User: An arginine on a target helix sits between two of my minibinder's acidic side chains. The target is a serine protease from Nocardia.

Target sequence: MAEPVPTREQARQLLARVFGPSTAFSILESNHGWICREMRPQETRPRTGPPTNLGMGSYVVNKHTGVITAHSSMGLEAIGKEFDQTTEAGLPPQGYQVYPKQRRIHLTRVFEDPNTIIYRVHLTFLANPDSPGITQDVEITKNPIRHRPTDRVSGVATSWAYAQSRSTGTWPAEGTIEQ

Starting binder: MTREELVEKLNEAFDKLFGYDDDFTIYAFVDEEDDDVVDLSFFKRGEIRKIYISEAEEFLKWYEEQ

Modelled complex:
């Protein structure tokens, strides 16, 4: 259950519960949030190495609600400014909620050949489990990997199925993701 | 380069750089709602991030110089 997070240490403790205790964050304070960037725990990268922040998560912990959203790779000060502006305007944040979990995504394989796989994907919401949800088909091209349609639910489903295929050598027949 | 070509190159790079490490499986794809970004999905966290095309291109430039 999400709760106010008035201090930096409470934000660190929440992040450890949500993302695991071994994940370290740098934290910048804004008026309404804790603006957090994931740090690699054990390495200082050389200046000529890979861009260390590509794919590293940037998150906002809402001080008032404890809701965590994932944000784009822009700078932490820019994320904080945007978050404060949207919060003060009463608008939803620009990020995707990662805590608390909101959605269930269920996949069922309906077609597969050597080049293509199609999943029927059913989205329901954890707060309203009796609602009918949304169903759509996701077509995945295996090599090079890509999917259609390009919406986020389809991307999540594809990512999960692809990870399973790499781990086991077999594309899954079905699966369930909560996020 | 088109965003479709960009995500294809990103996925090739991610597979070579992180393909051995199950904790860092990343999938890039085109964001139909924002022409300035591509999406990265991180299997370990079940999360999607947007990155600017310029960041993606900078990453590929670094990768190609390896």
């Amino acid at each position: 259950m999400a709760e106010p997070v008035p201090t930096r240490e409470q934000a660190r403790q929440l992040l450890a519960r949500v993302f695991g205790p071994s994940t370290a964050f740098s934290i910048l304070e804004s008026n309404h949030g804790w603006i957090c960037r994931e740090m690699r725990p054990q390495e200082t990268r050389p200046r000529t190495g890979p861009p260390t922040n590509l794919g590293m998560g940037s998150y906002v912990v809402n001080k008032h609600t404890g809701v965590i959203t994932a944000h784009s790779s822009m700078g932490l000060e820019a994320i904080g400014k945007e978050f404060d502006q949207t919060t003060e305007a009463g608008l939803p944040p620009q990020g995707y909620q990662v805590y608390p979990k909101q959605r269930r995504i269920h996949l069922t394989r309906v077609f597969e050949d050597p080049n293509t796989i199609i999943y029927r994907v059913h989205l329901t919401f954890l707060a309203n489990p009796d609602s009918p949800g949304i169903t759509q088909d996701v077509e995945i091209t295996k090599n090079p990997i890509r999917h259609r349609p390009t919406d986020r639910v389809s991307g999540v489903a594809t990512s999960w199925a692809y990870a399973q295929s790499r781990s086991t050598g077999t594309w899954p027949a079905e699966g369930t993701i909560e996020q | 380069m088109t965003r479709e070509e960009l995500v294809e190159k990103l996925n090739e790079a991610f597979d070579k750089l992180f393909g051995y490490d199950d904790d860092f499986t990343i999938y890039a794809f085109v964001d139909e709602e924002d022409d300035d970004v591509v999406d990265l999905s991180f299997f370990k966290r079940g999360e999607i991030r947007k990155i600017y095309i310029s960041e993606a291109e900078e990453f590929l430039k670094w990768y190609e110089e390896q």

How does the binder meet that arginine?

Reply: The target's Arg152 forms salt bridges with binder Asp31 and Asp39, while the binder's strands, loops and helices cover the surrounding surface. All structures here are computed, so every effect on binding is a prediction and not a measurement.

User: Does D39F favour binding or disfavour it?

Reply: It is predicted to favour it greatly. On the binder's second strand, Phe39 trades the salt bridge for packing against target Arg152, and binder Asp31 gains packing on target Asp151 and Arg152. An aromatic ring probably suits arginine's flat, extended side chain better than another acid does. This becomes the parent sequence, the best so far and the base for further mutations.

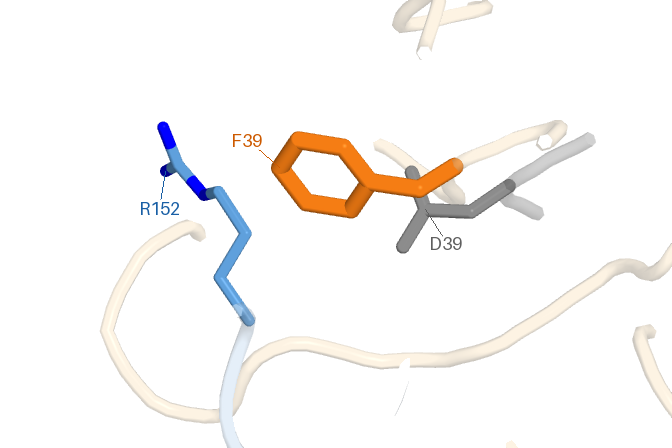
D39F beside target Arg152, with the old side chain gray, the new one orange and target residues blue. In every panel, a dashed line is a polar contact in that particular model; the text goes by what most predictions agree on, which may be fewer bonds.

User: Does the F39D+F42S+K50E variant retain less affinity than the parent sequence?

Reply: Yes, far less is predicted. It removes the binder rings resting on target Arg152 and Gly55, and the lysine that hydrogen-bonds to the backbone of target Gln94. No reliable bound arrangement emerges, so the blame cannot be divided.

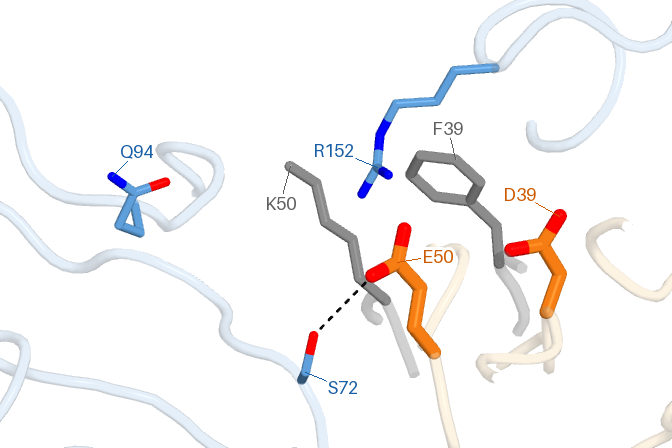
K50E and F39D with target Ser72, Gln94 and Arg152.

User: Any binding benefit from Y20E+D31R+L40R?

Reply: None. It is a large predicted liability, with no dependable pose. In the parent sequence, Tyr20 grazes target Arg166, Asp31 pairs with target Arg152 and Leu40 lies against target Leu54. The new arginines plausibly bring repulsion and put charge on a greasy contact.

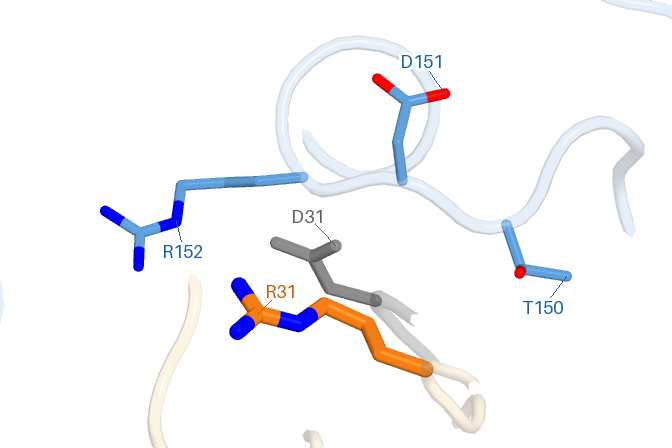
D31R with target Thr150, Asp151 and Arg152.

User: Could F18Y+R49F boost affinity?

Reply: Yes, it is predicted to boost binding. On the third strand, Phe49 gives up the arginine's hydrogen bond to target Tyr59 but packs on target Gly57, Tyr59 and Ala70, a patch that seems suited to a ring. In the first helix, residue 18 leaves target Pro50 and brushes Arg166. Binder Asp23, Phe24 and Thr25 also gain hydrogen bonds to target Arg166 or Ser167. Neither mutation can be credited alone, and both join the parent sequence.

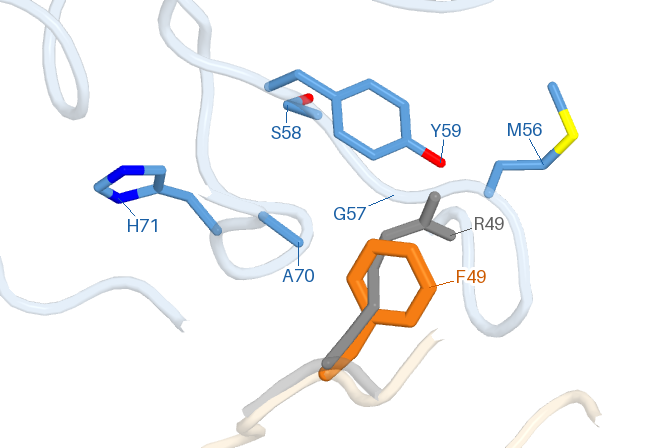
R49F with target Gly57, Tyr59, Ala70 and their neighbours.

User: Summarise the binding consequence of N11E+K50N.

Reply: Sharply reduced binding is predicted. Binder residue 11 exchanges packing on target Ile145 for a salt bridge with Arg146. Asn50 loses the bond to target Gln94 and only skims Ser72 and Ser73. The binder's loop also loses hydrogen bonds to target Arg166 and Ser167, and the new bridge apparently cannot compensate.

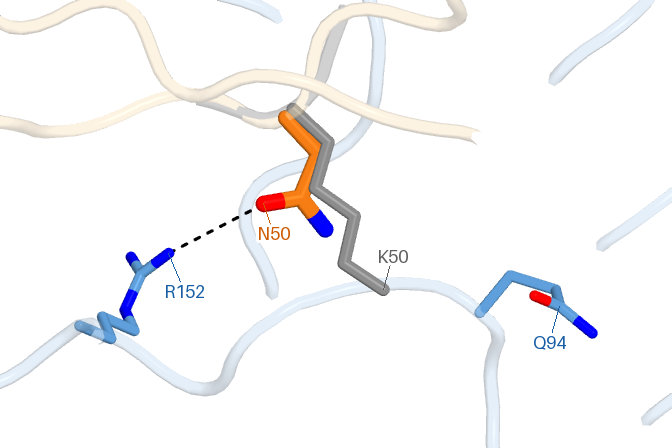
K50N with target Gln94 and Arg152.

User: Does L40V strengthen binding?

Reply: No, modelled binding gets much weaker. Leu40, on the second strand, packs against target Leu54, whereas the shorter valine makes no lasting contact. Loop hydrogen bonds to target Arg166 and Ser167 also disappear, suggesting that leucine's reach helps seat the whole binder.

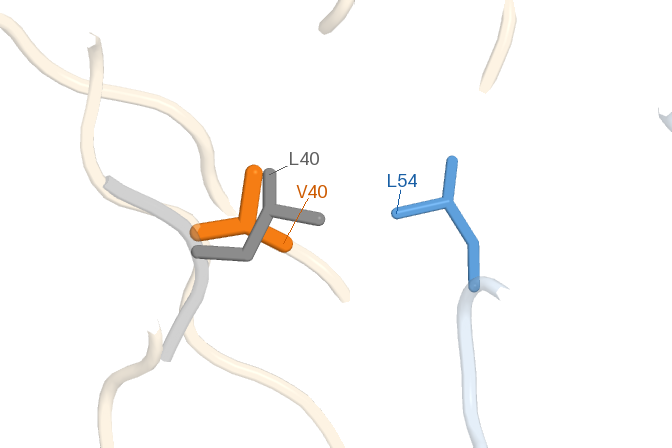
L40V beside target Leu54.

User: Does D22P+G46Q+I48L favour binding or disfavour it?

Reply: The prediction favours it. Binder Pro22 keeps the backbone hydrogen bond to target Ser167 and may stiffen its loop. Gln46 loses glycine's backbone bond to target Gln179 and just grazes residues 177 to 179. Leu48 keeps isoleucine's contact with target Arg152 but leaves Tyr96 and Val156. These contacts do not explain the gain. All three mutations enter the parent sequence.

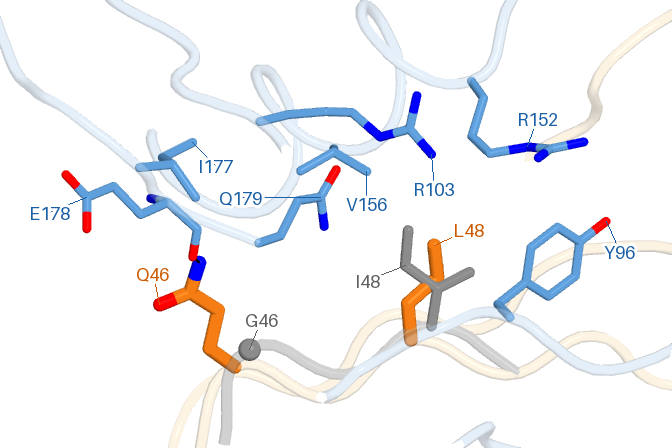
I48L and G46Q with target Tyr96, Arg152, Val156, Gln179 and nearby residues.

User: Does T25M+F29M retain less affinity than the parent sequence?

Reply: Yes, it is expected to retain far less. Binder Met25 still packs on target Tyr162 and Ala163, but lacks the hydroxyl that bonds to Arg166, and neighbouring loop bonds vanish too. On the first strand, Met29 keeps target Gly155 but loses His147. Either change could contribute.

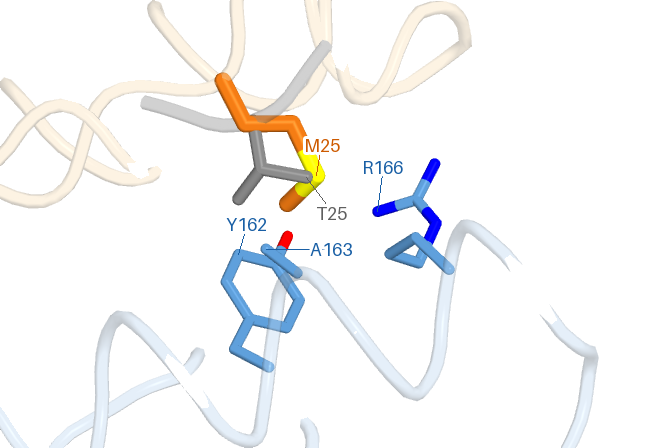
T25M with target Tyr162, Ala163 and Arg166.

User: Any binding benefit from Y20E+F29M?

Reply: None, it is a predicted liability. Binder Tyr20 has no stable contact, and Glu20 merely brushes target Arg166. Met29 reaches both His147 and Gly155 of the target here, although binder Asp31 loses its packing on Asp151 and Arg152. Both variants with Met29 suffer, hinting that a flat ring fits better, but neither isolates it.

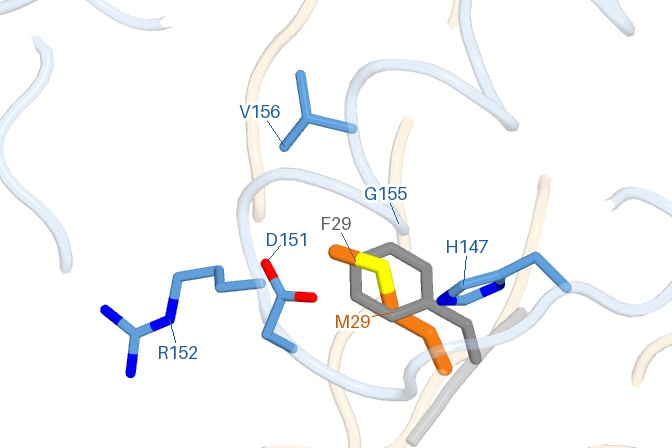
F29M with target His147, Gly155 and surrounding residues.

User: Could Y27P+K50P+I51V boost affinity?

Reply: No, it is predicted to reduce binding severely. Binder Tyr27 spans target Ile145, Arg146, His147, Thr158, Ser159 and Tyr162, and hydrogen-bonds to His147. Proline keeps only part of that packing and none of those bonds. Pro50 trades the bond to target Gln94 for contact with His71, while Val51 gains target Leu54. Prolines may also distort these strands, since they lack a backbone NH.

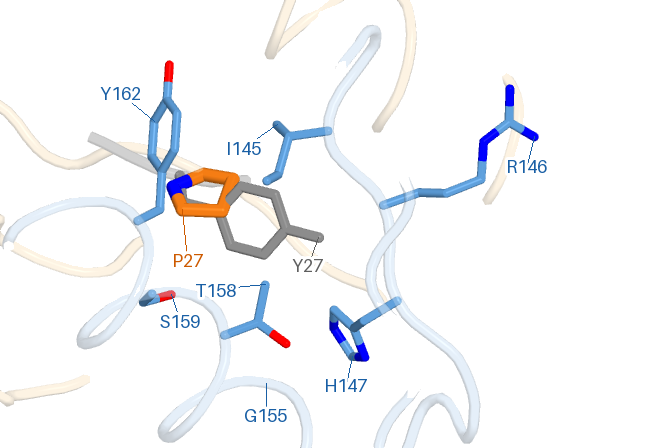
Y27P with target Ile145, His147, Ser159, Tyr162 and adjacent residues.

User: Summarise the binding consequence of F14Y.

Reply: Predicted binding is essentially unaltered. Phe14, in the first helix, rests on target Leu54, and tyrosine does not hold that contact. It therefore seems more dispensable than the one from binder Leu40. The parent sequence keeps Phe14.

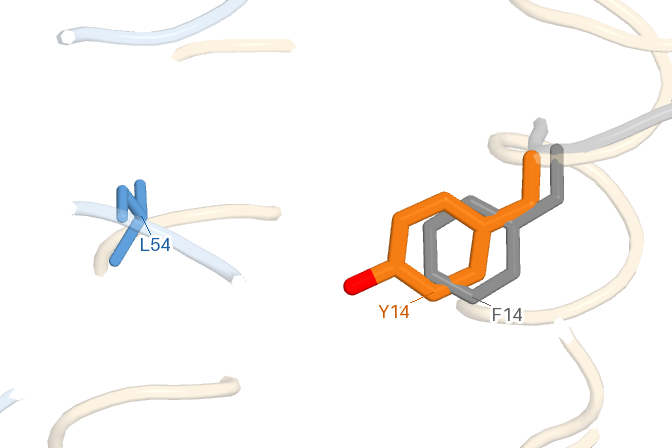
F14Y beside target Leu54.

User: Does V30I+R45G strengthen binding?

Reply: No, computed binding stays about the same. The larger Ile30 packs on target Thr150, which valine only grazes. In a binder loop, Gly45 loses the salt bridge to target Glu38 and lies lightly against Val156, Ser159 and Trp160. Neither is carried forward.

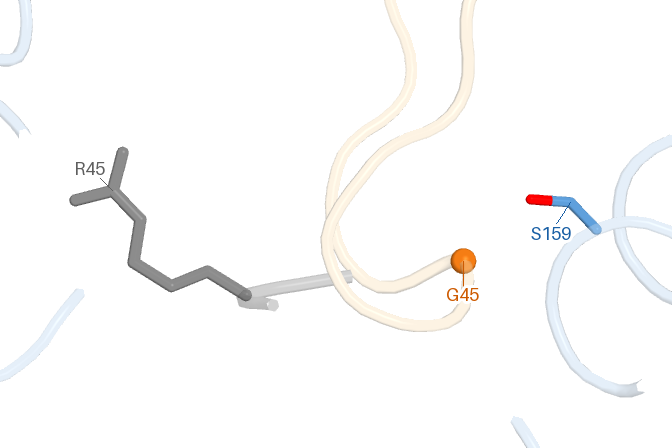
R45G near target Ser159, with the old binder laid onto the new pose.

User: Does V30I alone favour binding or disfavour it?

Reply: Neither, the prediction suggests. Ile30, on the first strand, again packs against target Thr150, while binder Leu48 slips off Arg152. The extra methyl group seems to add little, so Val30 stays.

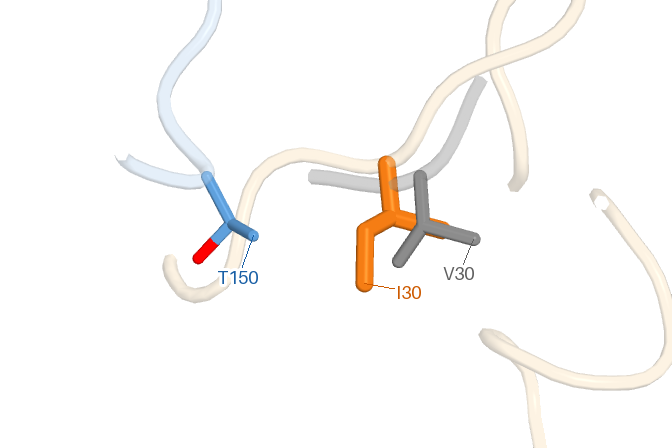
V30I beside target Thr150.

User: Does Y27K retain less affinity than the parent sequence?

Reply: Yes, less is predicted. Lysine keeps contact with target Ile145 and Ser159 but loses the rest of tyrosine's packing and its hydrogen bonds to His147. This single mutation suggests that the broad ring and its hydrogen bonding matter, which also fits the proline variant.

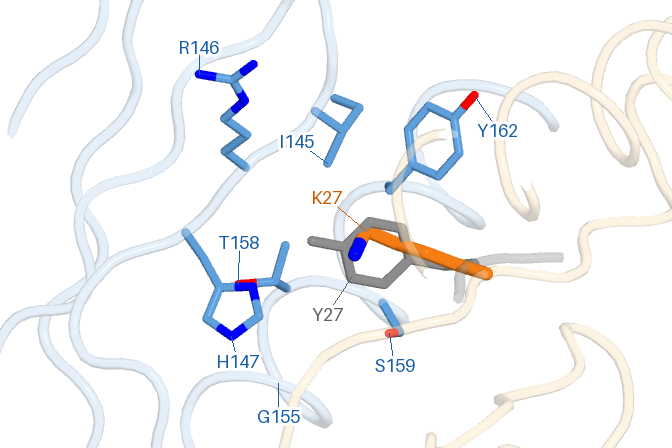
Y27K with target Ile145, His147, Ser159 and the residues around them.

User: Any binding benefit from R45G alone?

Reply: No benefit and no harm are predicted. Glycine gives up the salt bridge with target Glu38, but also removes a positive charge near target Arg40, so the effects may cancel. It again just brushes target Val156, Ser159 and Trp160. Arg45 stays.

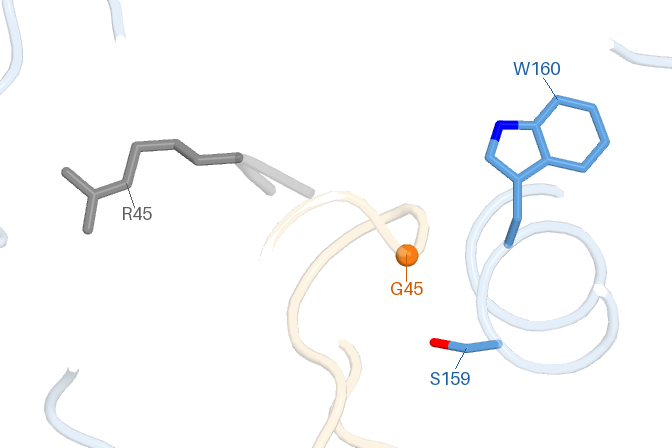
R45G near target Ser159 and Trp160, with the old binder superposed on the new pose.

User: Could F59S+W62D boost affinity?

Reply: No, it is expected to reduce binding. Both sit in the binder's second helix. Ser59 still touches target Leu54, but Asp62 loses tryptophan's packing on target Gly49, Pro50 and Pro51. Prolines pair well with aromatic faces, so that loss is a plausible cause, though it is not isolated.

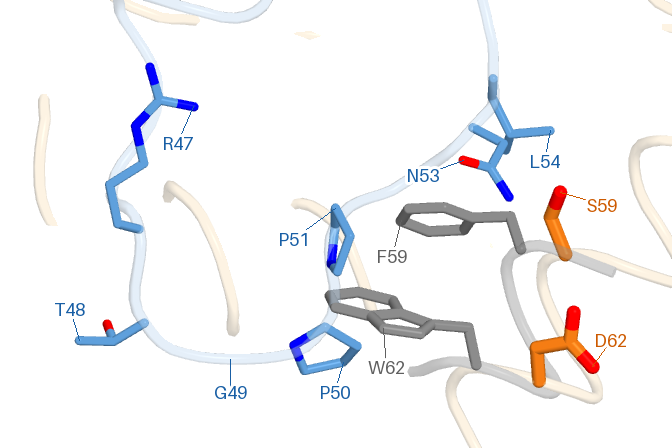
F59S and W62D with the target loop containing Gly49, Pro50, Pro51 and Leu54.

User: Summarise the binding consequence of I26M+D31E.

Reply: Binding is predicted to be about level. Binder residue 26 stays at the fringe of target Tyr162, with methionine also skimming Gly55. Glu31 preserves the salt bridge to target Arg152, although its packing on Asp151 and that of binder Phe39 on Arg152 lapse. Either acid appears acceptable, and the parent sequence stands.

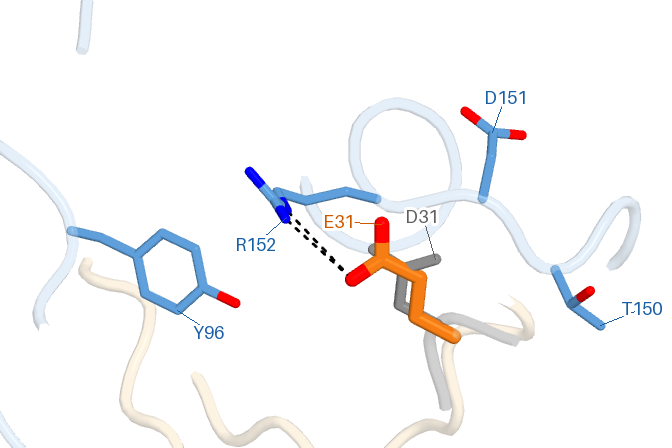
D31E with target Tyr96, Thr150, Asp151 and Arg152.

User: Does Y52K strengthen binding?

Reply: No, modelled binding stays about the same. On the third strand, Lys52 replaces tyrosine's packing on target Met74 with a salt bridge to Glu82, apparently an even exchange. Tyr52 stays.

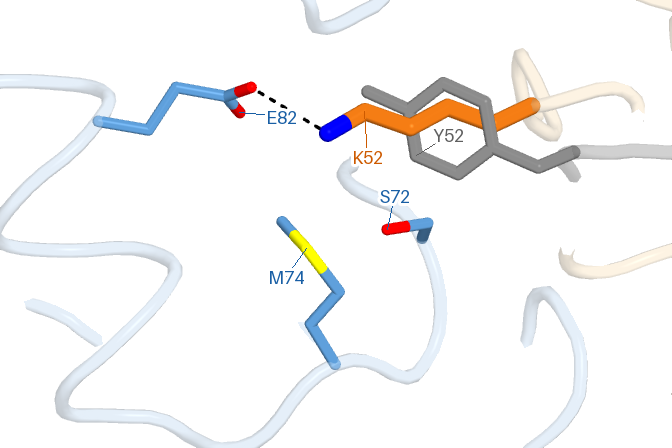
Y52K with target Ser72, Met74 and Glu82.

User: Which design is best overall, and what does this target want?

Reply: The best carries F18Y+D22P+D39F+G46Q+I48L+R49F. It is predicted to bind far better than the starting design, with a confidently modelled interface.

Final binder: MTREELVEKLNEAFDKLYGYDPDFTIYAFVDEEDDDVVFLSFFKRQELFKIYISEAEEFLKWYEEQ

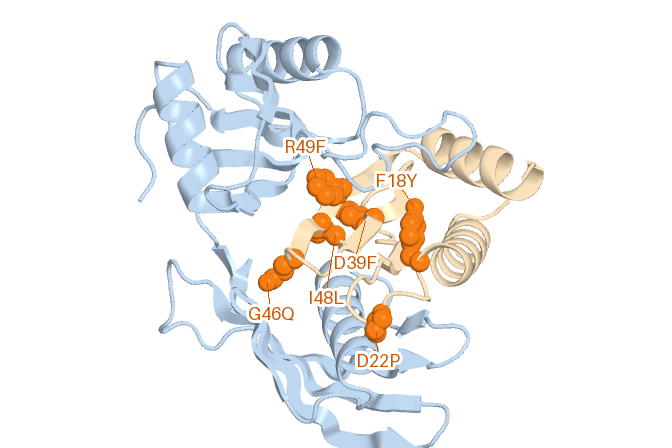
The final complex, with the target pale blue, the binder pale orange and side chains that differ from the start as orange spheres.

The predictions favour meeting target Arg152 with a ring at binder position 39 and an acid at 31. They also favour binder Tyr27 against target His147 and its neighbours, and the full reach of Leu40 toward target Leu54.

With less certainty, because these changed only in combination, they favour binder Phe49 on target Gly57, Tyr59 and Ala70, Phe29 over His147 and Gly155, Trp62 on the proline pair, and Lys50 reaching Gln94. The binder loop around Thr25 should keep its hydrogen bonds to target Arg166 and Ser167, as several variants predicted to be weaker lose them.

Binder positions 14, 30, 45 and 52 tolerate the substitutions tried, with no predicted gain. The models argue against shortening Leu40 or replacing Tyr27 and, more tentatively, against prolines within strands or positive charge facing target Arg152.